Editing a minibinder against the S23 ribosomal protein

The target is the S23 ribosomal protein from Teredinibacter turnerae.

Target sequence: MKFKKLDVWKESARLCVEVYKNLGTLRDYGFRDQITRSALSIPSNIAEGEERESLKDSIRFLNIAKGSTAELITQIYIGIEIGYVEQALGKDLLNKATTISHQLGALIRARKKRNTNQS

Starting binder sequence: MSDDEFLSDEQKRALARELKRKGKDDEKSVVQAFFEFMKKAGPSEDDLSFAGSFVRFMQIYFREFR

A model of the two together, with the target as the first chain:
């Protein structure tokens, strides 16, 4: 279970639970479904990438996770603007998601460097 | 504490099968049922084991039971 030792997976899993707990009861079911799925996609794709033997596949799944993080960040900004997400909650979620995005970027760059050096 | 899941994957599948059988297999009902199940026998909601178990359960649900 290599992915359970990654700080980025740990933090994304906690963020996912936080999103489901706080926003999973929204009555706008379209918005709710999209934001909770974006949040779940982050740790899911990190875990998938860590179970791959191919370094290229690992990087691909980490890029998907990073894209889902950007999607989540966008949805939180929209949620604040339209009144679905309280500003204090929204700020906390954005801080956590932004940290995760930076951690994913750093991890992807490190793995790309390793993959290039082995060719 | 442990890297192992608090619930096995087969236990998670058993919960998913029961929810499907009862017709409570919409996402909201599935999330609520997992939170209630974990309150009875699982770690606290703030625990990393809880967060990991939730993510894995939802992966199994969407992959196999949706």
């Amino acid at each position: 279970m290599k992915f359970k030792k990654l700080d980025v997976w740990k933090e994304s899993a906690r963020l996912c639970v936080e999103v489901y707990k706080n926003l999973g009861t929204l009555r706008d079911y379209g918005f709710r479904d999209q934001i909770t799925r974006s949040a779940l996609s982050i740790p899911s794709n990190i875990a998938e990438g860590e179970e791959r033997e191919s370094l290229k596949d690992s990087i691909r799944f980490l890029n998907i996770a990073k894209g889902s993080t950007a999607e989540l960040i966008t949805q939180i900004y929209i949620g604040i603007e339209i009144g679905y997400v309280e500003q204090a909650l929204g700020k906390d979620l954005l801080n956590k998601a932004t940290t995760i995005s930076h951690q994913l970027g750093a991890l992807i760059r490190a793995r790309k460097k390793r993959n290039t050096n082995q060719s | 504490m442990s890297d192992d899941e608090f619930l096995s994957d087969e236990q998670k599948r058993a919960l998913a099968r029961e929810l499907k059988r009862k017709g409570k297999d919409d996402e909201k009902s599935v999330v609520q049922a997992f939170f209630e199940f974990m309150k009875k026998a699982g770690p606290s909601e703030d625990d990393l084991s809880f967060a990991g178990s939730f993510v894995r359960f939802m992966q199994i649900y969407f992959r196999e039971f949706r």

Every structure and binding outcome here comes from prediction, and none has been measured.

Trial 1 changes F to T at binder position 54, and computed binding goes down. In the starting design, F54 on helix 3 rests against target C16, V17 and Y20. The variant cannot be placed reliably on the target, but threonine is probably too small and polar to cover this patch. The starting design remains the baseline.

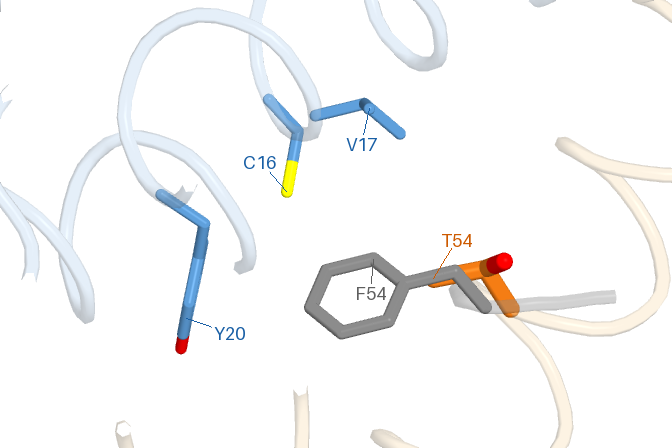
F to T at position 54 with target C16, V17 and Y20, showing the old side chain in gray, the new one in orange and target residues in blue. The close-ups each come from a single predicted structure, whose polar contacts are dashed; a bond that most other predictions lack is treated as absent in the text.

Trial 2 combines V to M at position 31 with L to E at position 48, and is predicted to bind worse. In the baseline, V31 on helix 2 meets target Y20, and L48 on helix 3 lies against target W9 and K10. The new contacts are uncertain. Losing the leucine's nonpolar surface is a plausible cost, though either edit could be responsible.

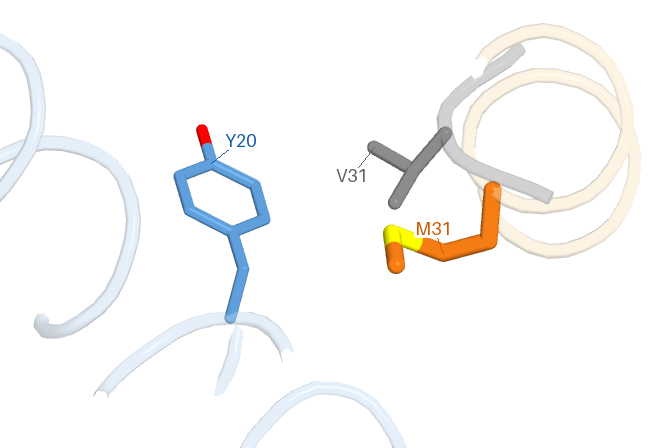
V to M at position 31 beside target Y20, with the variant overlaid on the baseline pose.

In trial 3, D to E at position 4 and V to E at position 55 lower computed binding. The binder's loop residue D4 only grazes target K4, whereas V55 on helix 3 nestles among target A13, L40 and P43. No dependable complex emerges. Burying a charge among nonpolar groups is costly, which makes position 55 the likelier cause.

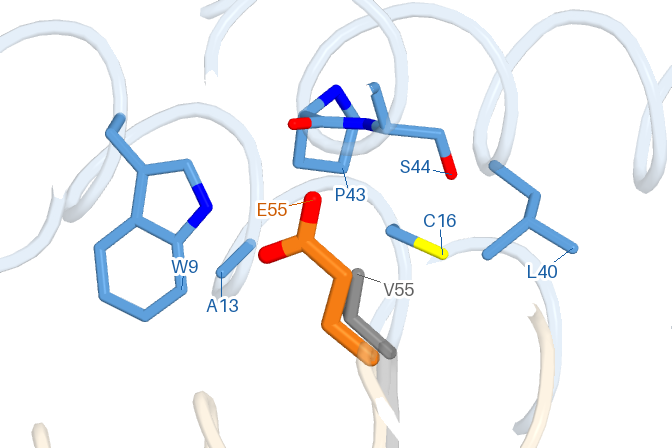
V to E at position 55, overlaid on the baseline pose, with target residues including A13, L40 and P43.

Trial 4 changes L to I at position 48, and computed binding goes up. The isoleucine keeps the contacts with target W9 and K10 and also reaches target R14. The two side chains are equal in size but branch differently, so the gain probably comes from shape. This variant becomes the baseline.

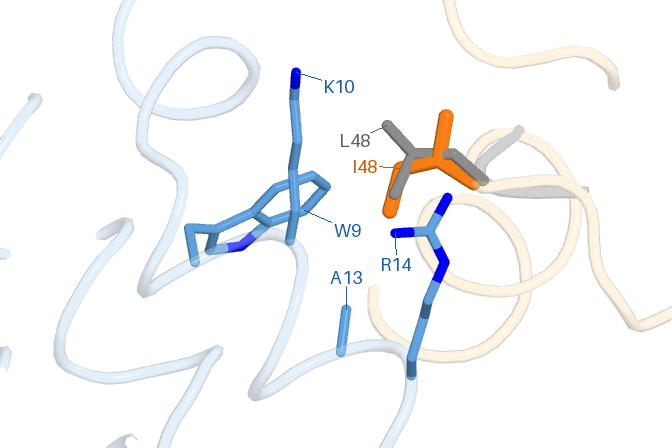
L to I at position 48 with target W9, K10, A13 and R14.

Trial 5, E to M at position 27, is predicted to bind worse. On helix 2, the binder's E27 forms a hydrogen bond to target Y20 and a salt bridge with target R37, while lying near the like charge of target D33. The variant's placement is unclear. Methionine would remove the repulsion but also both polar bonds, apparently a poor trade.

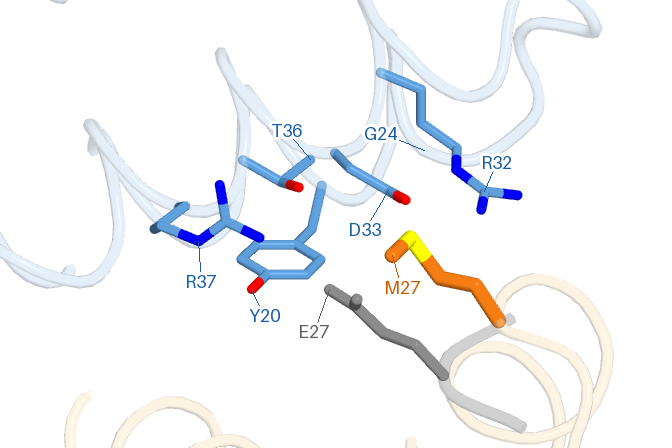
E to M at position 27 with target residues including Y20, D33 and R37.

Trial 6 pairs D to Y at position 3 with K to D at position 28, and computed binding falls. The binder's D3, in a loop, has no lasting target contact, and K28 on helix 2 only brushes target R32. With no reliable model of the variant, these light contacts leave the loss unexplained.

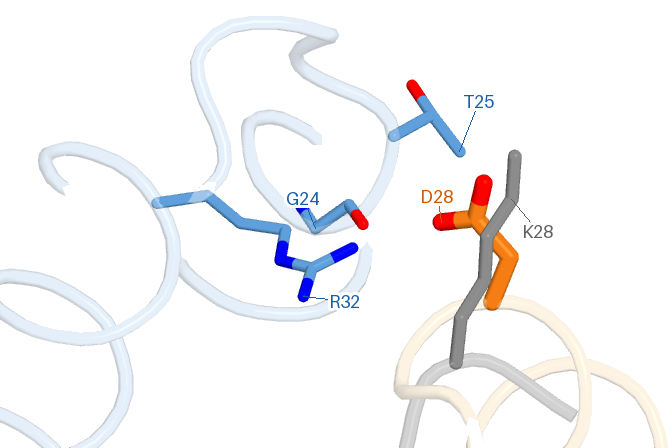
K to D at position 28, overlaid on the baseline pose, with target G24, T25 and R32.

In trial 7, E to R at position 27 and M to L at position 58 send computed binding sharply down. The new arrangement is unresolved, but arginine at 27 could repel target R37, formerly a salt bridge partner. The binder's M58 on helix 3 lies against target Y20 and L40, where a branched leucine may fit less well. The two effects cannot be separated.

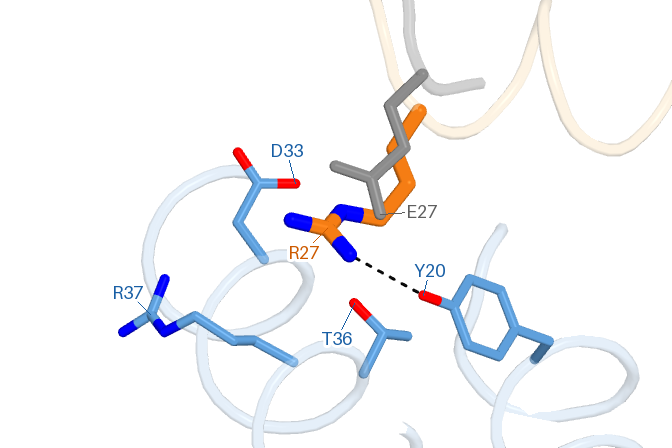
E to R at position 27 with target Y20, D33, T36 and R37.

Trial 8 makes D to S at position 46 and F to N at position 54, and is predicted to bind far worse. The binder's loop residue D46 hardly reaches target R14, while F54 covers target C16, V17 and Y20. The variant has no trustworthy placement. As in trial 1, a small polar group replaces the ring, which is the probable main cost.

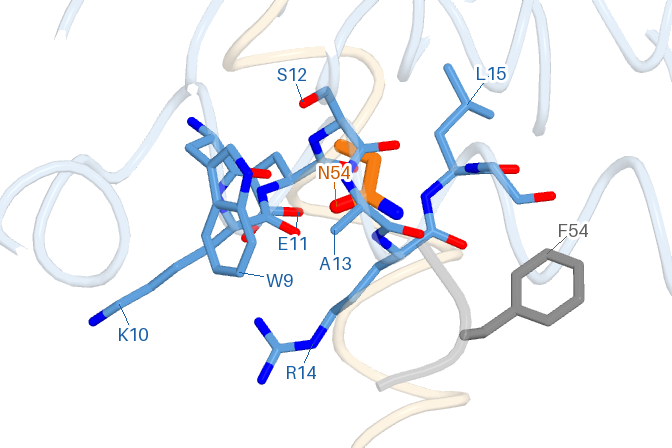
F to N at position 54, overlaid on the baseline pose, with target residues W9 through C16.

With E to Y at position 45 and F to W at position 50, trial 9 lowers computed binding. In the baseline, loop residue E45 forms a salt bridge with target K21, and F50 on helix 3 touches target V17. The new contacts are unknown. Tyrosine cannot supply the charge, and tryptophan may be too bulky, so either could matter.

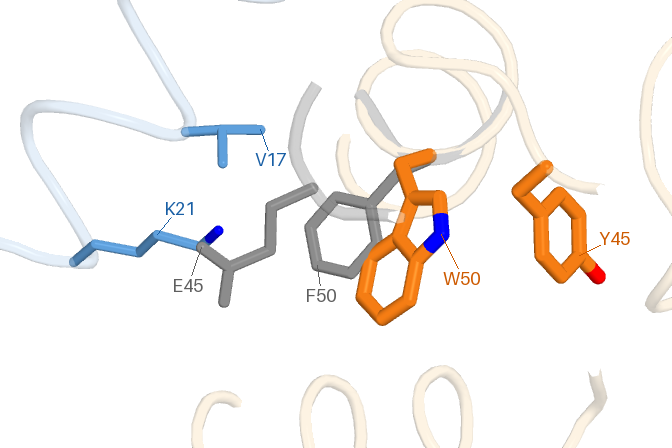
F to W at position 50 and E to Y at position 45 with target V17 and K21.

Trial 10 changes F to R at position 35, F to Q at 54, M to I at 58 and F to W at 62. Computed binding drops steeply. Beforehand, F35 on helix 2 leans on target K21, while the other three, on helix 3, together cover target C16, V17, Y20, R37 and L40. No clear complex is predicted. Much of the nonpolar face changes at once, so no single edit can be blamed.

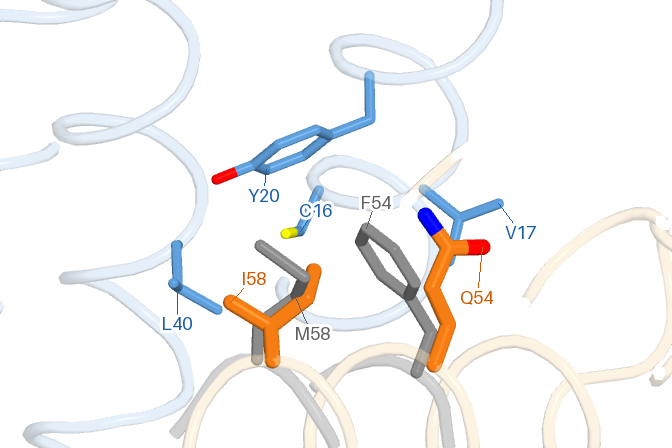
F to Q at position 54 and M to I at position 58, overlaid on the baseline pose, with target C16, V17, Y20 and L40.

Trial 11 joins E to Y at position 27 with F to W at position 62, and is predicted to bind worse. Tyrosine gives up the salt bridge to target R37, and the larger ring at 62 may sit poorly against target R37 and L40. Both are inferences, since the variant's position on the target is uncertain.

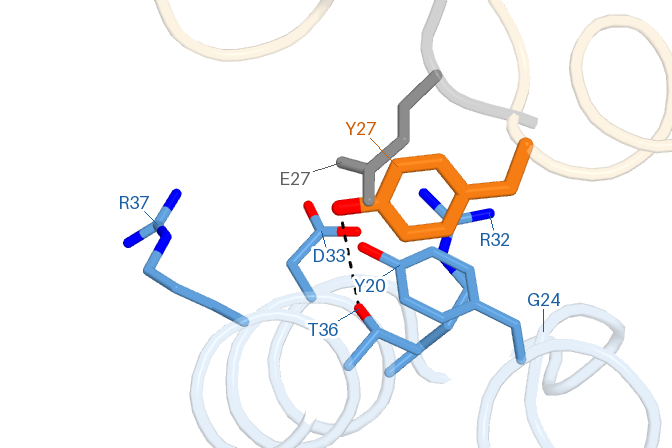
E to Y at position 27 with target residues including Y20, D33 and R37.

Trial 12 joins E to Q at position 27 with K to W at position 28, and is predicted to bind better. The binder's Q27 loses the glutamate's polar bonds and its repulsion, and only skims target Y20, D33 and T36. Where lysine made little contact, W28 spreads over target Y20, G24, R32 and T36 and hydrogen bonds to target D33. That added surface plausibly drives the gain, though neither edit is tested alone. Both enter the baseline.

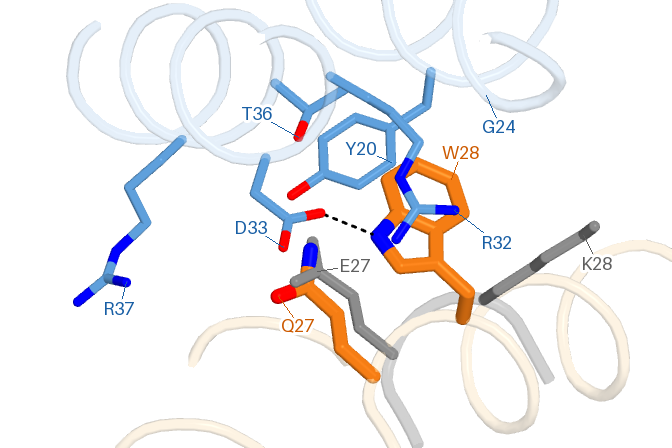
K to W at position 28 and E to Q at position 27 with target Y20, G24, R32, D33, T36 and R37.

In trial 13, S to N at position 2 and V to M at position 31 bring computed binding down. Binder position 2, in a loop, has no persistent target contact in either form, and both side chains at 31 touch target Y20. The contacts do not explain the drop. Methionine at 31 also appears in trial 2, hinting that compact valine fits better.

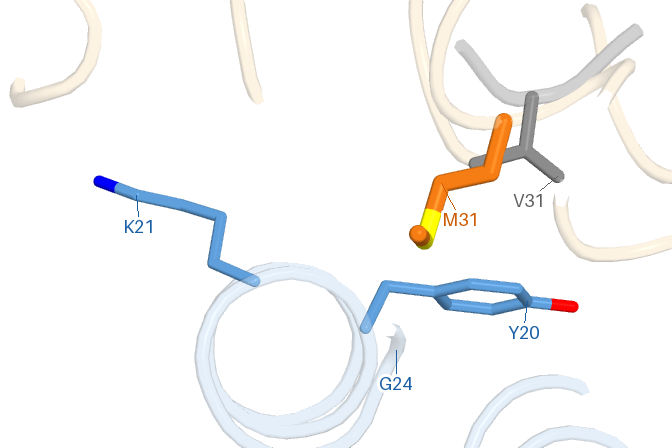
V to M at position 31 with target Y20, K21 and G24.

Trial 14 changes K to E at position 39, and computed binding goes down. Neither side chain at this helix 2 site holds a target contact. Elsewhere, binder Q27 gains a hydrogen bond to target T36 and binder D47 a salt bridge with target R14, while binder I48 loses its hold on target W9. That loss may outweigh the gains, but the link is indirect.

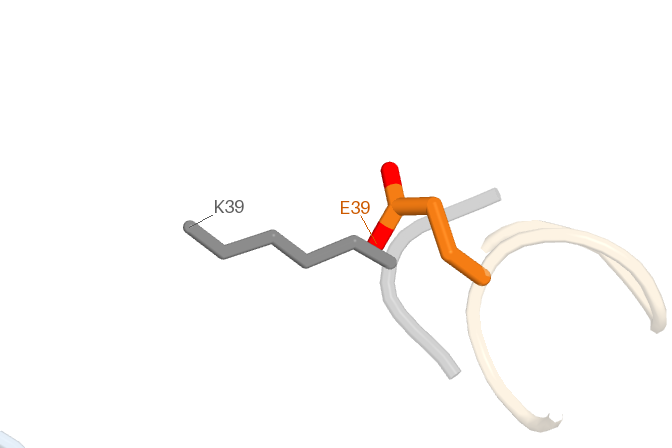
K to E at position 39, with no target residue near enough to draw.

Trial 15 changes D to F at position 4, L to F at 15, V to L at 30 and A to H at 41. Computed binding rises. Binder position 4, without a stable contact in the baseline, now lays a ring against target K4 and W9. The other three sites, on helices 1 and 2, still make no regular contact, so F4 is the likeliest contributor, though it is not isolated. Binder F35 also gains target V17, while F54 and Q59 lose their packing against target C16 and S44, respectively. All four edits are kept.

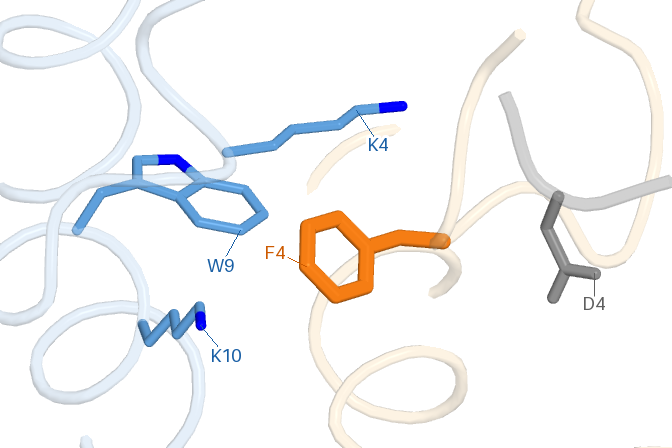
D to F at position 4 with target K4, W9 and K10, the earlier binder overlaid on the new pose.

Trial 16, Q to A at position 27 with Q to K at position 59, is predicted to bind far worse. In the baseline, Q27 lightly touches target Y20, D33 and T36, and Q59 on helix 3 hydrogen bonds to target S44. The variant cannot be positioned with confidence. Lysine may disrupt that bond, and alanine may leave a gap at a polar site.

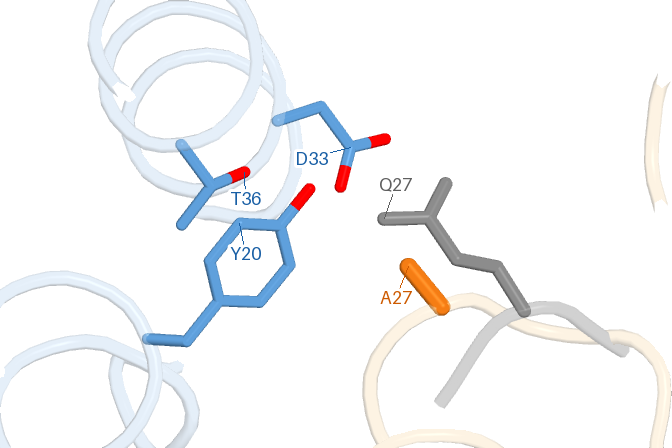
Q to A at position 27, overlaid on the baseline pose, with target Y20, D33 and T36.

In trial 17, K to R at position 20 and I to L at position 60 raise computed binding. Neither binder site, on helices 1 and 3 respectively, keeps up a target contact before or after, so the contacts offer no explanation. An effect on the binder's own fold is possible. Both edits carry forward.

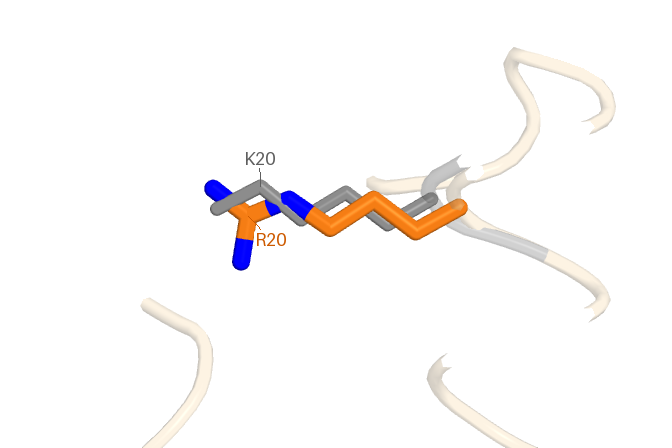
K to R at binder position 20, with no target residue near enough to draw.

Trial 18 combines Q to K at position 11 with K to E at position 39, and computed binding goes up. Binder position 11 on helix 1 has no lasting contact either way, but E39 now forms a salt bridge with target K21. Binder F50 also reaches that lysine, while binder S2 loses a hydrogen bond to target K4. The same edit at 39 makes no bridge in trial 14, so its value seems to depend on the surrounding sequence. Both edits join the baseline.

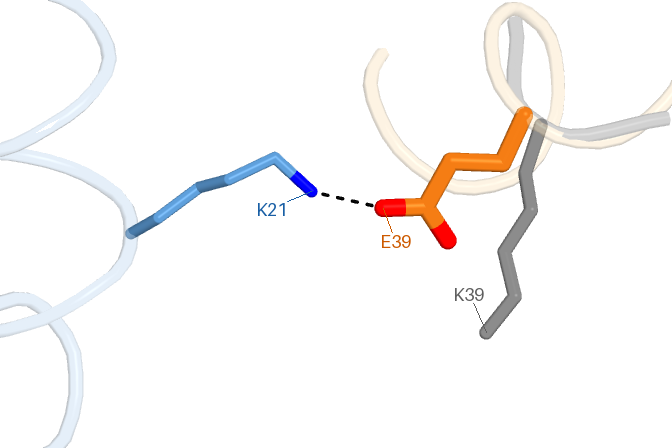
K to E at position 39 with target K21.

Trial 19 makes E to Q at position 45 and F to E at position 62, and computed binding falls a long way. At binder position 45, the salt bridge with target K21 becomes a hydrogen bond. At 62, the ring lying against target R37 and L40 gives way to a glutamate that holds no contact, despite the arginine's opposite charge. The lost packing is probably the larger cost, though both edits may contribute.

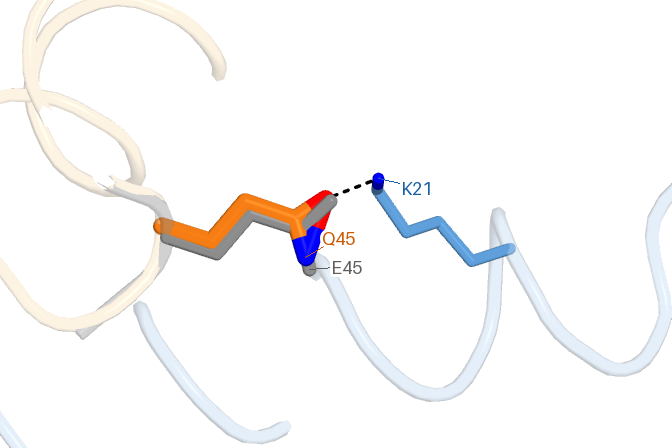
E to Q at position 45 with target K21.

The best design is the one from trial 18, which has a confidently modelled interface and is predicted to bind far better than the start. It carries the edits of trials 4, 12, 15, 17 and 18.

Final binder sequence: MSDFEFLSDEKKRAFARELRRKGKDDQWSLVQAFFEFMEKHGPSEDDISFAGSFVRFMQLYFREFR

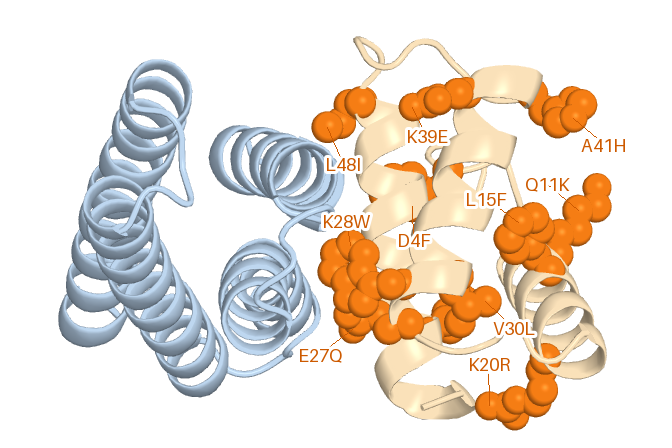
The final complex, with the target in pale blue, the binder in pale orange and side chains that differ from the start as orange spheres.

Against this target, the predictions favor a continuous nonpolar face on binder helix 3. It uses I48 against target W9, K10 and R14, small A51 and V55 around target A13, aromatic F50 and F54 over target V17, and M58 and F62 along target L40. On helix 2, V31 and F35 help enclose target Y20. The favored designs widen this core with aromatic rings: W28 near target Y20 and D33, and F4 beside target K4 and W9.

Around the core, the predictions favor matched polar groups: E45 and, in a suitable background, E39 facing target K21, and Q59 facing target S44. Binder position 27 fares best as glutamate, or as glutamine alongside W28. The clearest thing to avoid is a polar or charged replacement in the core, shown alone at binder position 54 and suggested by combined edits at 48, 55 and 62. Extra bulk at sites already in contact also looks unhelpful, since every variant with methionine at 31 or tryptophan at 50 or 62 is predicted to bind worse.